The target is hydroxymethylpyrimidine pyrophosphatase from Propionibacteriaceae.

Target sequence: MNDVLVSDLDGTVVFRDGVRHADRAALQRWHDAGNTLVLDTGKSIDAVRRVWHDEGLLLPDYVIAFTGGVITDAALRPLVEHSHDPGTLAQVADVLDDEQVALYASDIERDYEVFNHVGRTSTILPTFKPASLQWLSTRRLFGIPVFVPQQPDQVRIAAELGRVLASCAAVHRNQDFIDIVPAGATKGSALRELVDHVLPAHGRVITLGDSWNDLSMHEQADLSVTLRSAPREVIDQCDMAVDSAAELIERLLGGSAEPNQAETIPR

Starting minibinder sequence: SAFVDRFKNDPAFRDAVARAMEEDLRSRGLSEEKARAAADYYVEQAAKGGMSALFNYFEDFGSSDRYQKIEQQAEHLLDQQAAQ

In silico complex, binder last:
Amino acid sequence: MNDVLVSDLDGTVVFRDGVRHADRAALQRWHDAGNTLVLDTGKSIDAVRRVWHDEGLLLPDYVIAFTGGVITDAALRPLVEHSHDPGTLAQVADVLDDEQVALYASDIERDYEVFNHVGRTSTILPTFKPASLQWLSTRRLFGIPVFVPQQPDQVRIAAELGRVLASCAAVHRNQDFIDIVPAGATKGSALRELVDHVLPAHGRVITLGDSWNDLSMHEQADLSVTLRSAPREVIDQCDMAVDSAAELIERLLGGSAEPNQAETIPR
Amino acid sequence: SAFVDRFKNDPAFRDAVARAMEEDLRSRGLSEEKARAAADYYVEQAAKGGMSALFNYFEDFGSSDRYQKIEQQAEHLLDQQAAQ
């Protein structure tokens, strides 16, 4: 059976120390069993490339990047694109002019730095290439990350951006970043689009993710799975919880006495 | 959850949550005007578009105690109103 595992990347498969050995081995067995892997992430395509460089390929058949802004094949070639409205970056830059933040933007190819008023980057991100606001305004953009190291400022700034951008973009807080994505783009909407228009004949859709922005993809699943470490509200919305991707894959492939019977895995 | 059900169904509780969030933000250095505007935004979005907006306020790098503090302060504010 060609079952589809749709997994979040950060905090689900990729951790501070990289990809756990057991998870990598389980993902390999999932692939070898003839099943499909989809990664559904907030990361840019450039950020996913950096994960591949550092950790090696995780054998995805498709990637949903930019929180649903882009769907790619296994080679990270775009199949579906939903870009920001023209002028969105300029509106964001205007709101942030006096703030002690760093502003970034991503087109399909690369992550760029617009400005950095902090004087440093997040400890988990590489340096970005500089680009002018004027040049970036001529580009199709899919992500607009804002580095905000001070949490009370981040809460306020996300609210201010939410009001200014209203219906043209969605604003999410994620760790020390505010992520600004095209309106209507969610992990769930992109997963629905992938299922309806891109995937060949397949079995069950199983989702794995542990954060608030994963709820939309869980709503699209035949079996929704979170991590036991997830917030209570996420756990309450899912069919089951596991400790790892490896635990889930082992249950789906042969936690019972009958190998390769993923459709029988309990909630 | 009890919090979610009450937030959805009790306008006075929603208002108390907004004021508790405003107090939290002021205690952490925001001006009165900016704290109120931010708190009102999150409560308004949650009332219209679902609880994910409110949970996004509670997103914290390694801590969830802000949720408990906000809930407790909201209940306190309602108790004060009931005592009038």

Every structure and every effect on binding described here is a computed prediction rather than a measurement.

The first mutant carries L30Q/K34E/A37Y/R66Y, and its computed binding is far weaker than that of the starting design. Before the swaps, binder Leu30 rests against target Pro152 and Arg156, binder Lys34 lies beside the similarly charged Arg156, and the backbone of binder Ala37 hydrogen-bonds to target Arg163. Binder Arg66 has no lasting contact. Glutamate at position 34 might be expected to relieve the repulsion, but the mutant cannot be placed reliably on the target, and the individual effects cannot be separated. The starting sequence remains the working design.

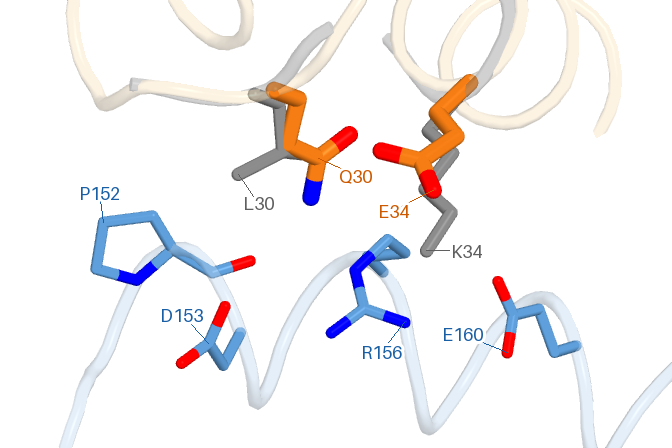
L30Q and K34E are overlaid on the earlier pose near target Pro152, Asp153, Arg156 and Glu160, with old side chains in gray, new ones in orange and target residues in blue. Each close-up shows one of several predicted models, with close polar atoms joined by dashes; the text follows the consensus of the predictions, so the two can differ.

The binder carrying F58Y is predicted to underperform the working design by a wide margin. Binder Phe58, in helix 4, only grazes target Arg173, and the tyrosine version has no dependable bound structure. An added hydroxyl can be costly if buried without a partner, but so faint a contact does not explain the loss.

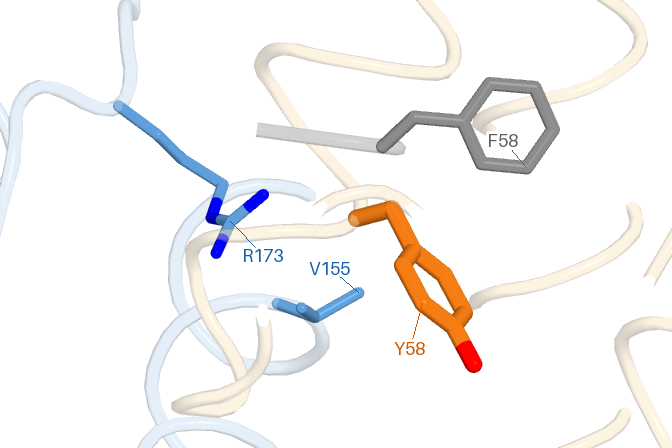
F58Y is overlaid on the earlier pose beside target Val155 and Arg173.

After L25H, the binder is expected to hold the target far more loosely than the working design does. Leu25, in binder helix 2, makes a hydrophobic contact with target Val155, whereas the histidine mutant finds no convincing position. A polar imidazole is probably a poor partner for valine's methyl groups, and leucine stays.

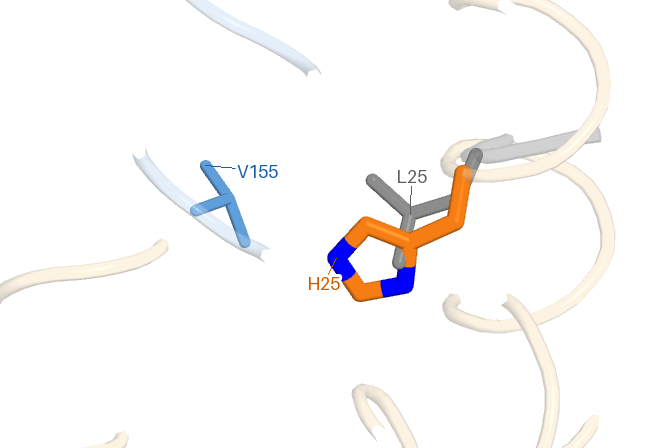
L25H is superimposed on the earlier pose next to target Val155.

The binder with L30F/Y41F/S63L/Y67A is a weaker predicted hit than the working design. The swaps enlarge binder Leu30 next to target Pro152 and Arg156 and remove the hydroxyl from binder Tyr41, which lies across target Ala159, Gly162 and Arg163. Binder Ser63 has no regular partner, and binder Tyr67 only brushes target Glu233. The new contacts are uncertain, no single swap can be blamed, and the set is dropped.

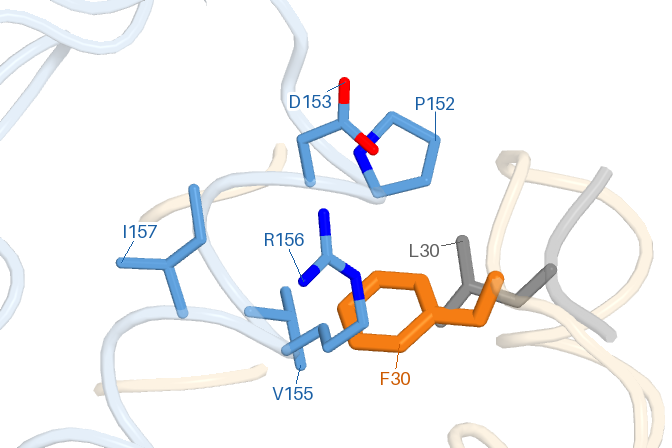
L30F is overlaid on the earlier pose among target Pro152, Asp153, Val155, Arg156 and Ile157.

Placed in the working design, F61A appears highly favorable to predicted binding. Phe61, in the loop after binder helix 4, lies against target Gln151, Gln175 and Asp176, while alanine makes no persistent contact. Nearby, binder Glu59 gains a hydrogen bond to the backbone of target Trp212. The bulky nonpolar ring may suit that polar patch poorly, and removing it may let its neighbors settle more closely, so a residue can touch the target without helping. The F61A mutant becomes the working design.

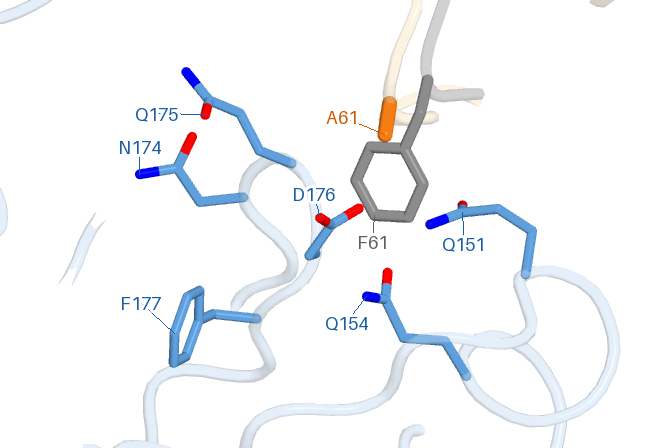
F61A is shown with target Gln151, Gln154, Asn174, Gln175, Asp176 and Phe177.

For D40S, computed binding is essentially unaltered. Neither aspartate nor serine at this position in binder helix 3 keeps in touch with the target, which is consistent with the charge mattering little here. The working design retains Asp40.

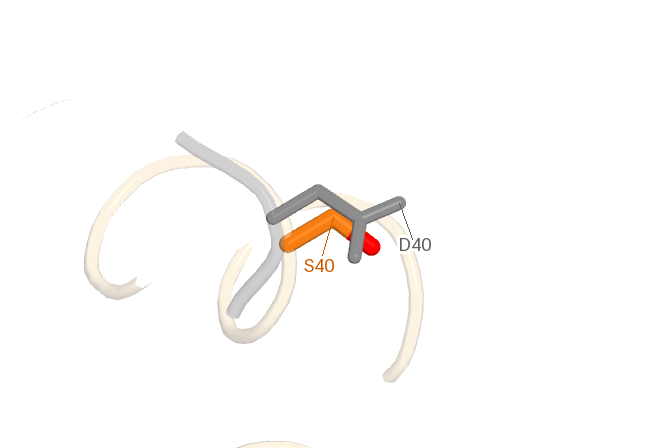
D40S is shown with no target residue near enough to draw.

The mutant carrying K34R/A37T/Y41R/F55Q falls far short of the working design in modelled binding. Position 34 stays positive beside target Arg156, position 37 acquires a branched side chain less suited to a helix, and position 41 brings a positive charge toward target Arg163. The binder also gives up Phe55, whose ring meets target Trp212 and Leu215. No reliable complex emerges, so repulsion, helix strain and lost hydrophobic packing all remain possible causes.

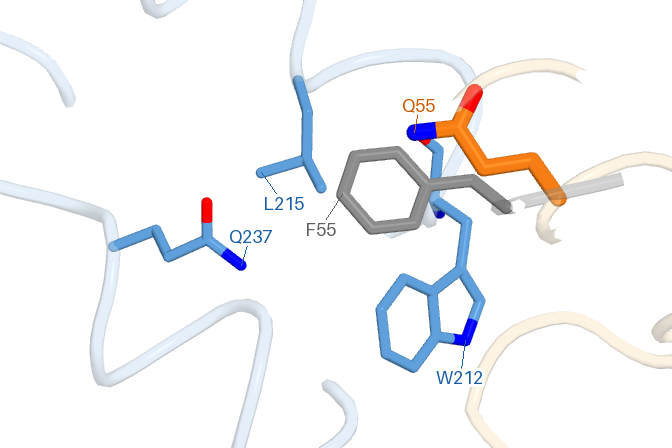
F55Q is overlaid on the earlier pose near target Trp212, Leu215 and Gln237.

After A37K/Y41T/Y42K/E59R, the predicted grip on the target is much looser than the working design's. Both binder tyrosines are lost, including Tyr42, which contacts target Val155 and Ala159 and hydrogen-bonds to the Val155 backbone. Binder Glu59, which engages target Arg173 and Trp212, has its charge reversed. Adding positive residues opposite an arginine-rich surface plausibly hurts, but the mutant's placement is unresolved, and the missing rings could matter as much.

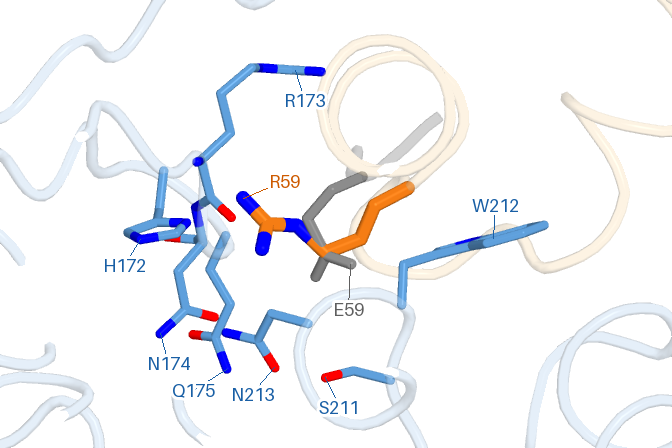
E59R is superimposed on the earlier pose among target residues including Arg173, Gln175 and Trp212.

The binder with L30F/Y41F/Y57L/A61Q is modelled as a far weaker hit than the working design. Binder Tyr57 ordinarily leans on target Val155 while its backbone bonds to target Arg173, and leucine has a different shape and shorter reach. Glutamine returns bulk to position 61. The resulting contacts cannot be established. L30F and Y41F have now appeared together in two losing mutants, which casts suspicion on them without isolating either.

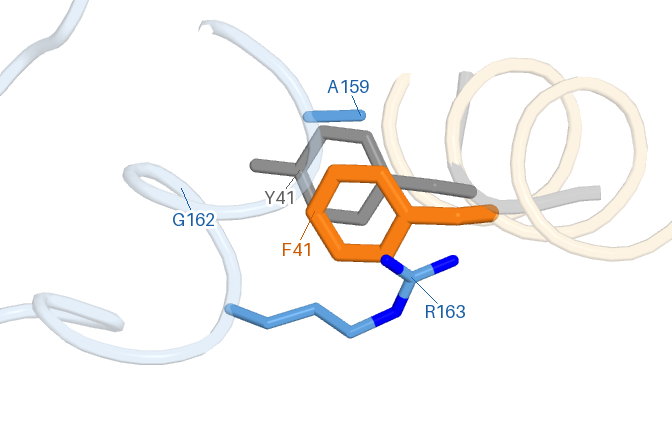
Y41F is overlaid on the earlier pose against target Ala159, Gly162 and Arg163.

In the working design, N56E seems unfavorable to predicted binding. Asn56, in binder helix 4, hydrogen-bonds to the backbone of target strand residues Val171 and Arg173. Glu56 instead lies against target Trp212, and the binder shifts. Binder Tyr57 loses its backbone bond to Arg173, while binder Phe55 and Phe58 part from target Leu215 and Trp212, respectively. An amide can donate hydrogen bonds to backbone carbonyls and a carboxylate cannot, which likely explains the release of the strand.

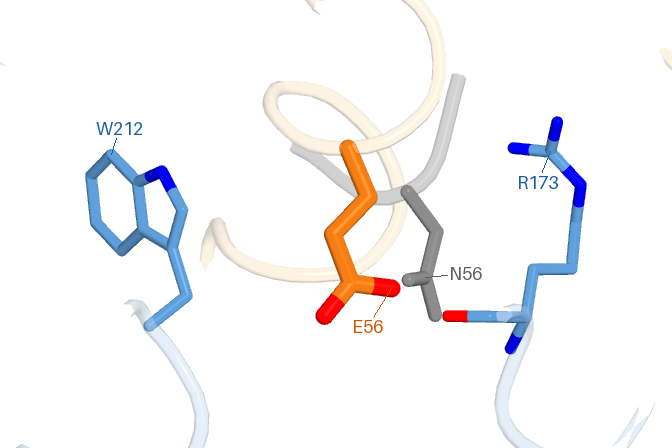
N56E is shown near target Arg173 and Trp212, with the old binder laid onto the new pose.

Computed binding for N56E/A61F/S63P/Y67Q is far weaker than for the working design. This mutant removes the Asn56 amide and restores Phe61, each already disfavored in a single-swap comparison. It also puts a rigid proline in the binder's loop and replaces Tyr67, which in the working design rests on target Trp212 and Glu233. Without a trustworthy bound structure or separate tests, the roles of these two further swaps are unknown.

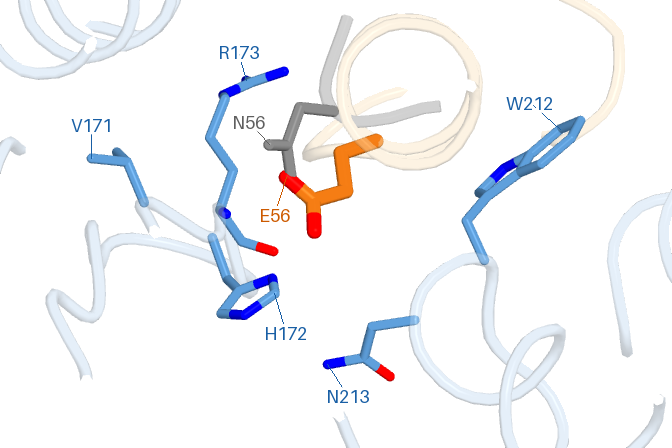
N56E is overlaid on the earlier pose with target Val171, His172, Arg173, Trp212 and Asn213.

The binder carrying N56Q roughly matches the working design in predicted binding. Glutamine gives up the bond to target Val171, but it keeps the hydrogen bonding with target Arg173 and touches His172. Because glutamine and glutamate are nearly the same size, the contrast with N56E suggests that the neutral amide matters more than side-chain length. The working design is unchanged.

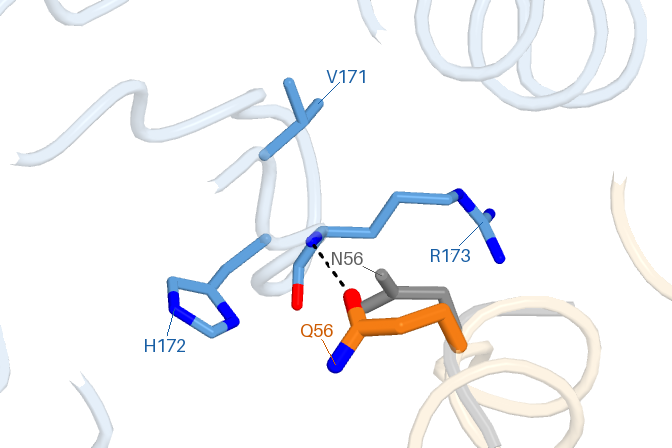
N56Q is shown beside target Val171, His172 and Arg173.

After D60Y, the binder is predicted to hold on far more loosely than the working design. Asp60, in the binder's loop, forms a salt bridge with target Arg173. Tyrosine instead hydrogen-bonds to target Asp210 and contacts Ser211, while binder Glu59 loses its hold on Arg173 and its bond to the target's Trp212 backbone. The new contacts apparently cannot repay the lost charge pair and the disturbance next door.

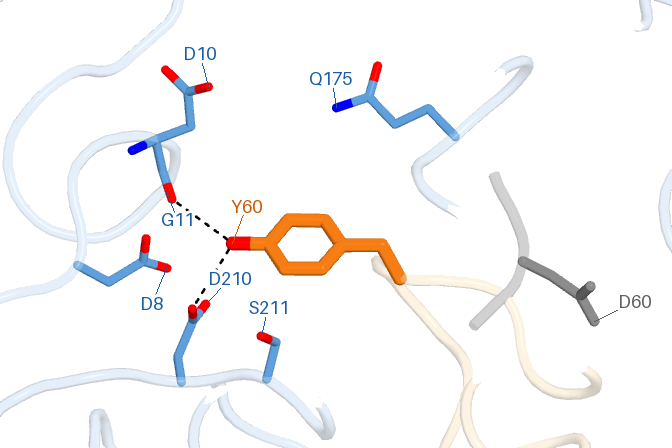
D60Y is shown with target residues including Gln175, Asp210 and Ser211, with the old binder laid onto the new pose.

The binder with Y67V is a predicted hit comparable to the working design. Valine, in binder helix 5, touches target Trp212 and Glu233 as tyrosine does, and binder Ser64 picks up a hydrogen bond to the backbone of target Arg232. An aromatic ring therefore seems dispensable here, although the swap is not carried forward.

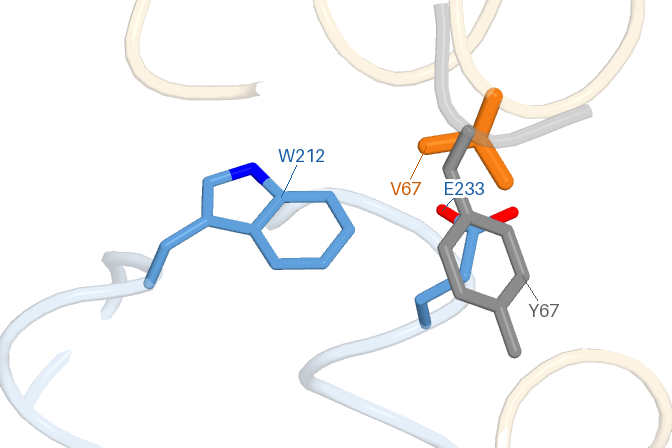
Y67V is shown against target Trp212 and Glu233.

Introduced into the working design, Y42L appears strongly unfavorable to modelled binding. Tyr42, in binder helix 3, combines packing against target Val155 and Ala159 with a hydrogen bond to the Val155 backbone. The leucine mutant has no well-defined place on the target. Hydrophobic character alone seems insufficient, though this swap cannot distinguish the value of the ring from that of its hydroxyl.

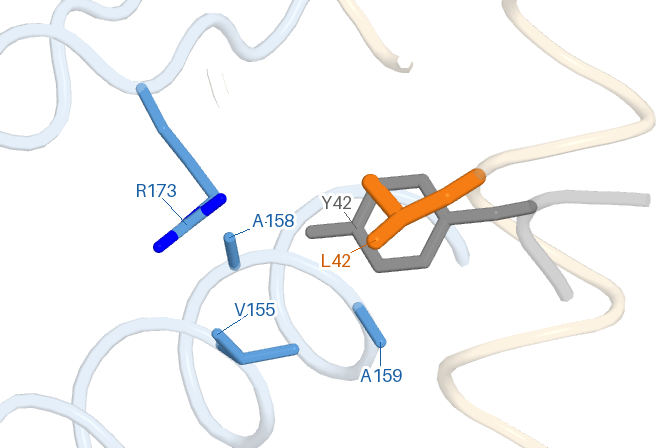
Y42L is overlaid on the earlier pose near target Val155, Ala158, Ala159 and Arg173.

For D40S/A53L/N56Q/Y67R, computed binding is tighter than for the working design. Binder Leu53 reaches target Arg173, where alanine had no lasting contact, and binder Arg67 trades the tyrosine's packing for a salt bridge with target Glu233. Binder Gln56 bonds to the Arg173 backbone and meets target Trp212, while binder Ser40 just skims target Arg163.

The binder also shifts, bringing its Ser52, Phe55 and Asp60 against target Trp212, Glu233 and Gln151, respectively. In exchange, its Phe55 leaves target Leu215, its Phe58 leaves Trp212, and its Tyr57 loses the backbone bond to Arg173. Since D40S and N56Q are each about neutral alone, the added leucine packing and charge pair are plausible sources of the gain, but neither is isolated and the swaps may cooperate. All four are kept.

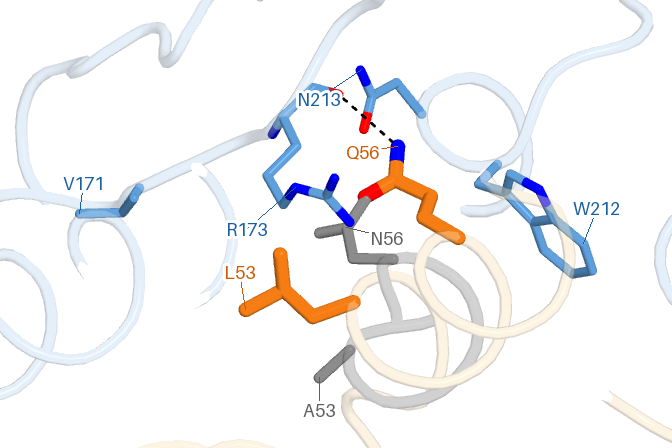
N56Q and A53L are shown with target Val171, Arg173, Trp212 and Asn213, with the old binder laid onto the new pose.

The best design overall carries D40S/A53L/N56Q/F61A/Y67R and is predicted to bind far better than the start, with a confidently modelled interface.

Final sequence: SAFVDRFKNDPAFRDAVARAMEEDLRSRGLSEEKARAAASYYVEQAAKGGMSLLFQYFEDAGSSDRRQKIEQQAEHLLDQQAAQ

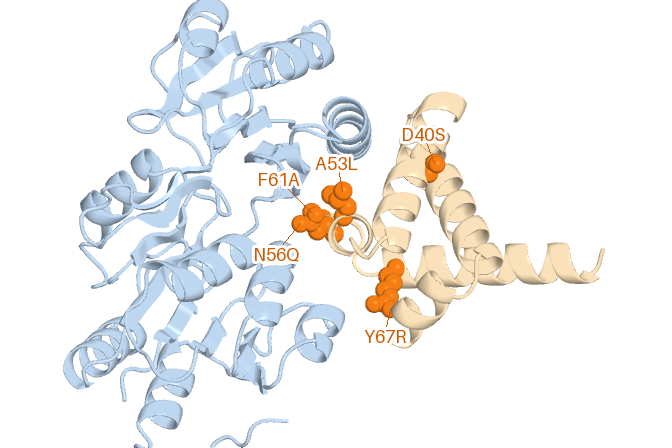
The whole final complex is shown with the target in pale blue, the binder in pale orange and the side chains that differ from the start as orange spheres.

The predictions favor a binder that covers the target helix from Gln151 to Arg163 with hydrophobic and aromatic side chains. Single swaps support leucine at binder position 25 and tyrosine at 42, both against target Val155. Binder Leu30, Tyr41 and Tyr57 extend this surface, and Phe55 covers target Trp212, although the evidence for these comes only from contacts and combined swaps.

Around target Arg173, the predictions favor a neutral amide at binder position 56 to engage the backbone and aspartate at 60 to pair with the charge, followed by a small alanine at 61. Leucine at 53 and an arginine at 67 facing target Glu233 are favored as part of a set, while position 40 tolerates serine and 67 also tolerates valine.

The changes to avoid, as modelled, are histidine at binder position 25, leucine at 42, a carboxylate at 56, tyrosine in place of Phe58, and a bulky ring at 60 or 61. More tentatively, the predictions also argue against trading interface aromatics for positive residues that face the target's arginines.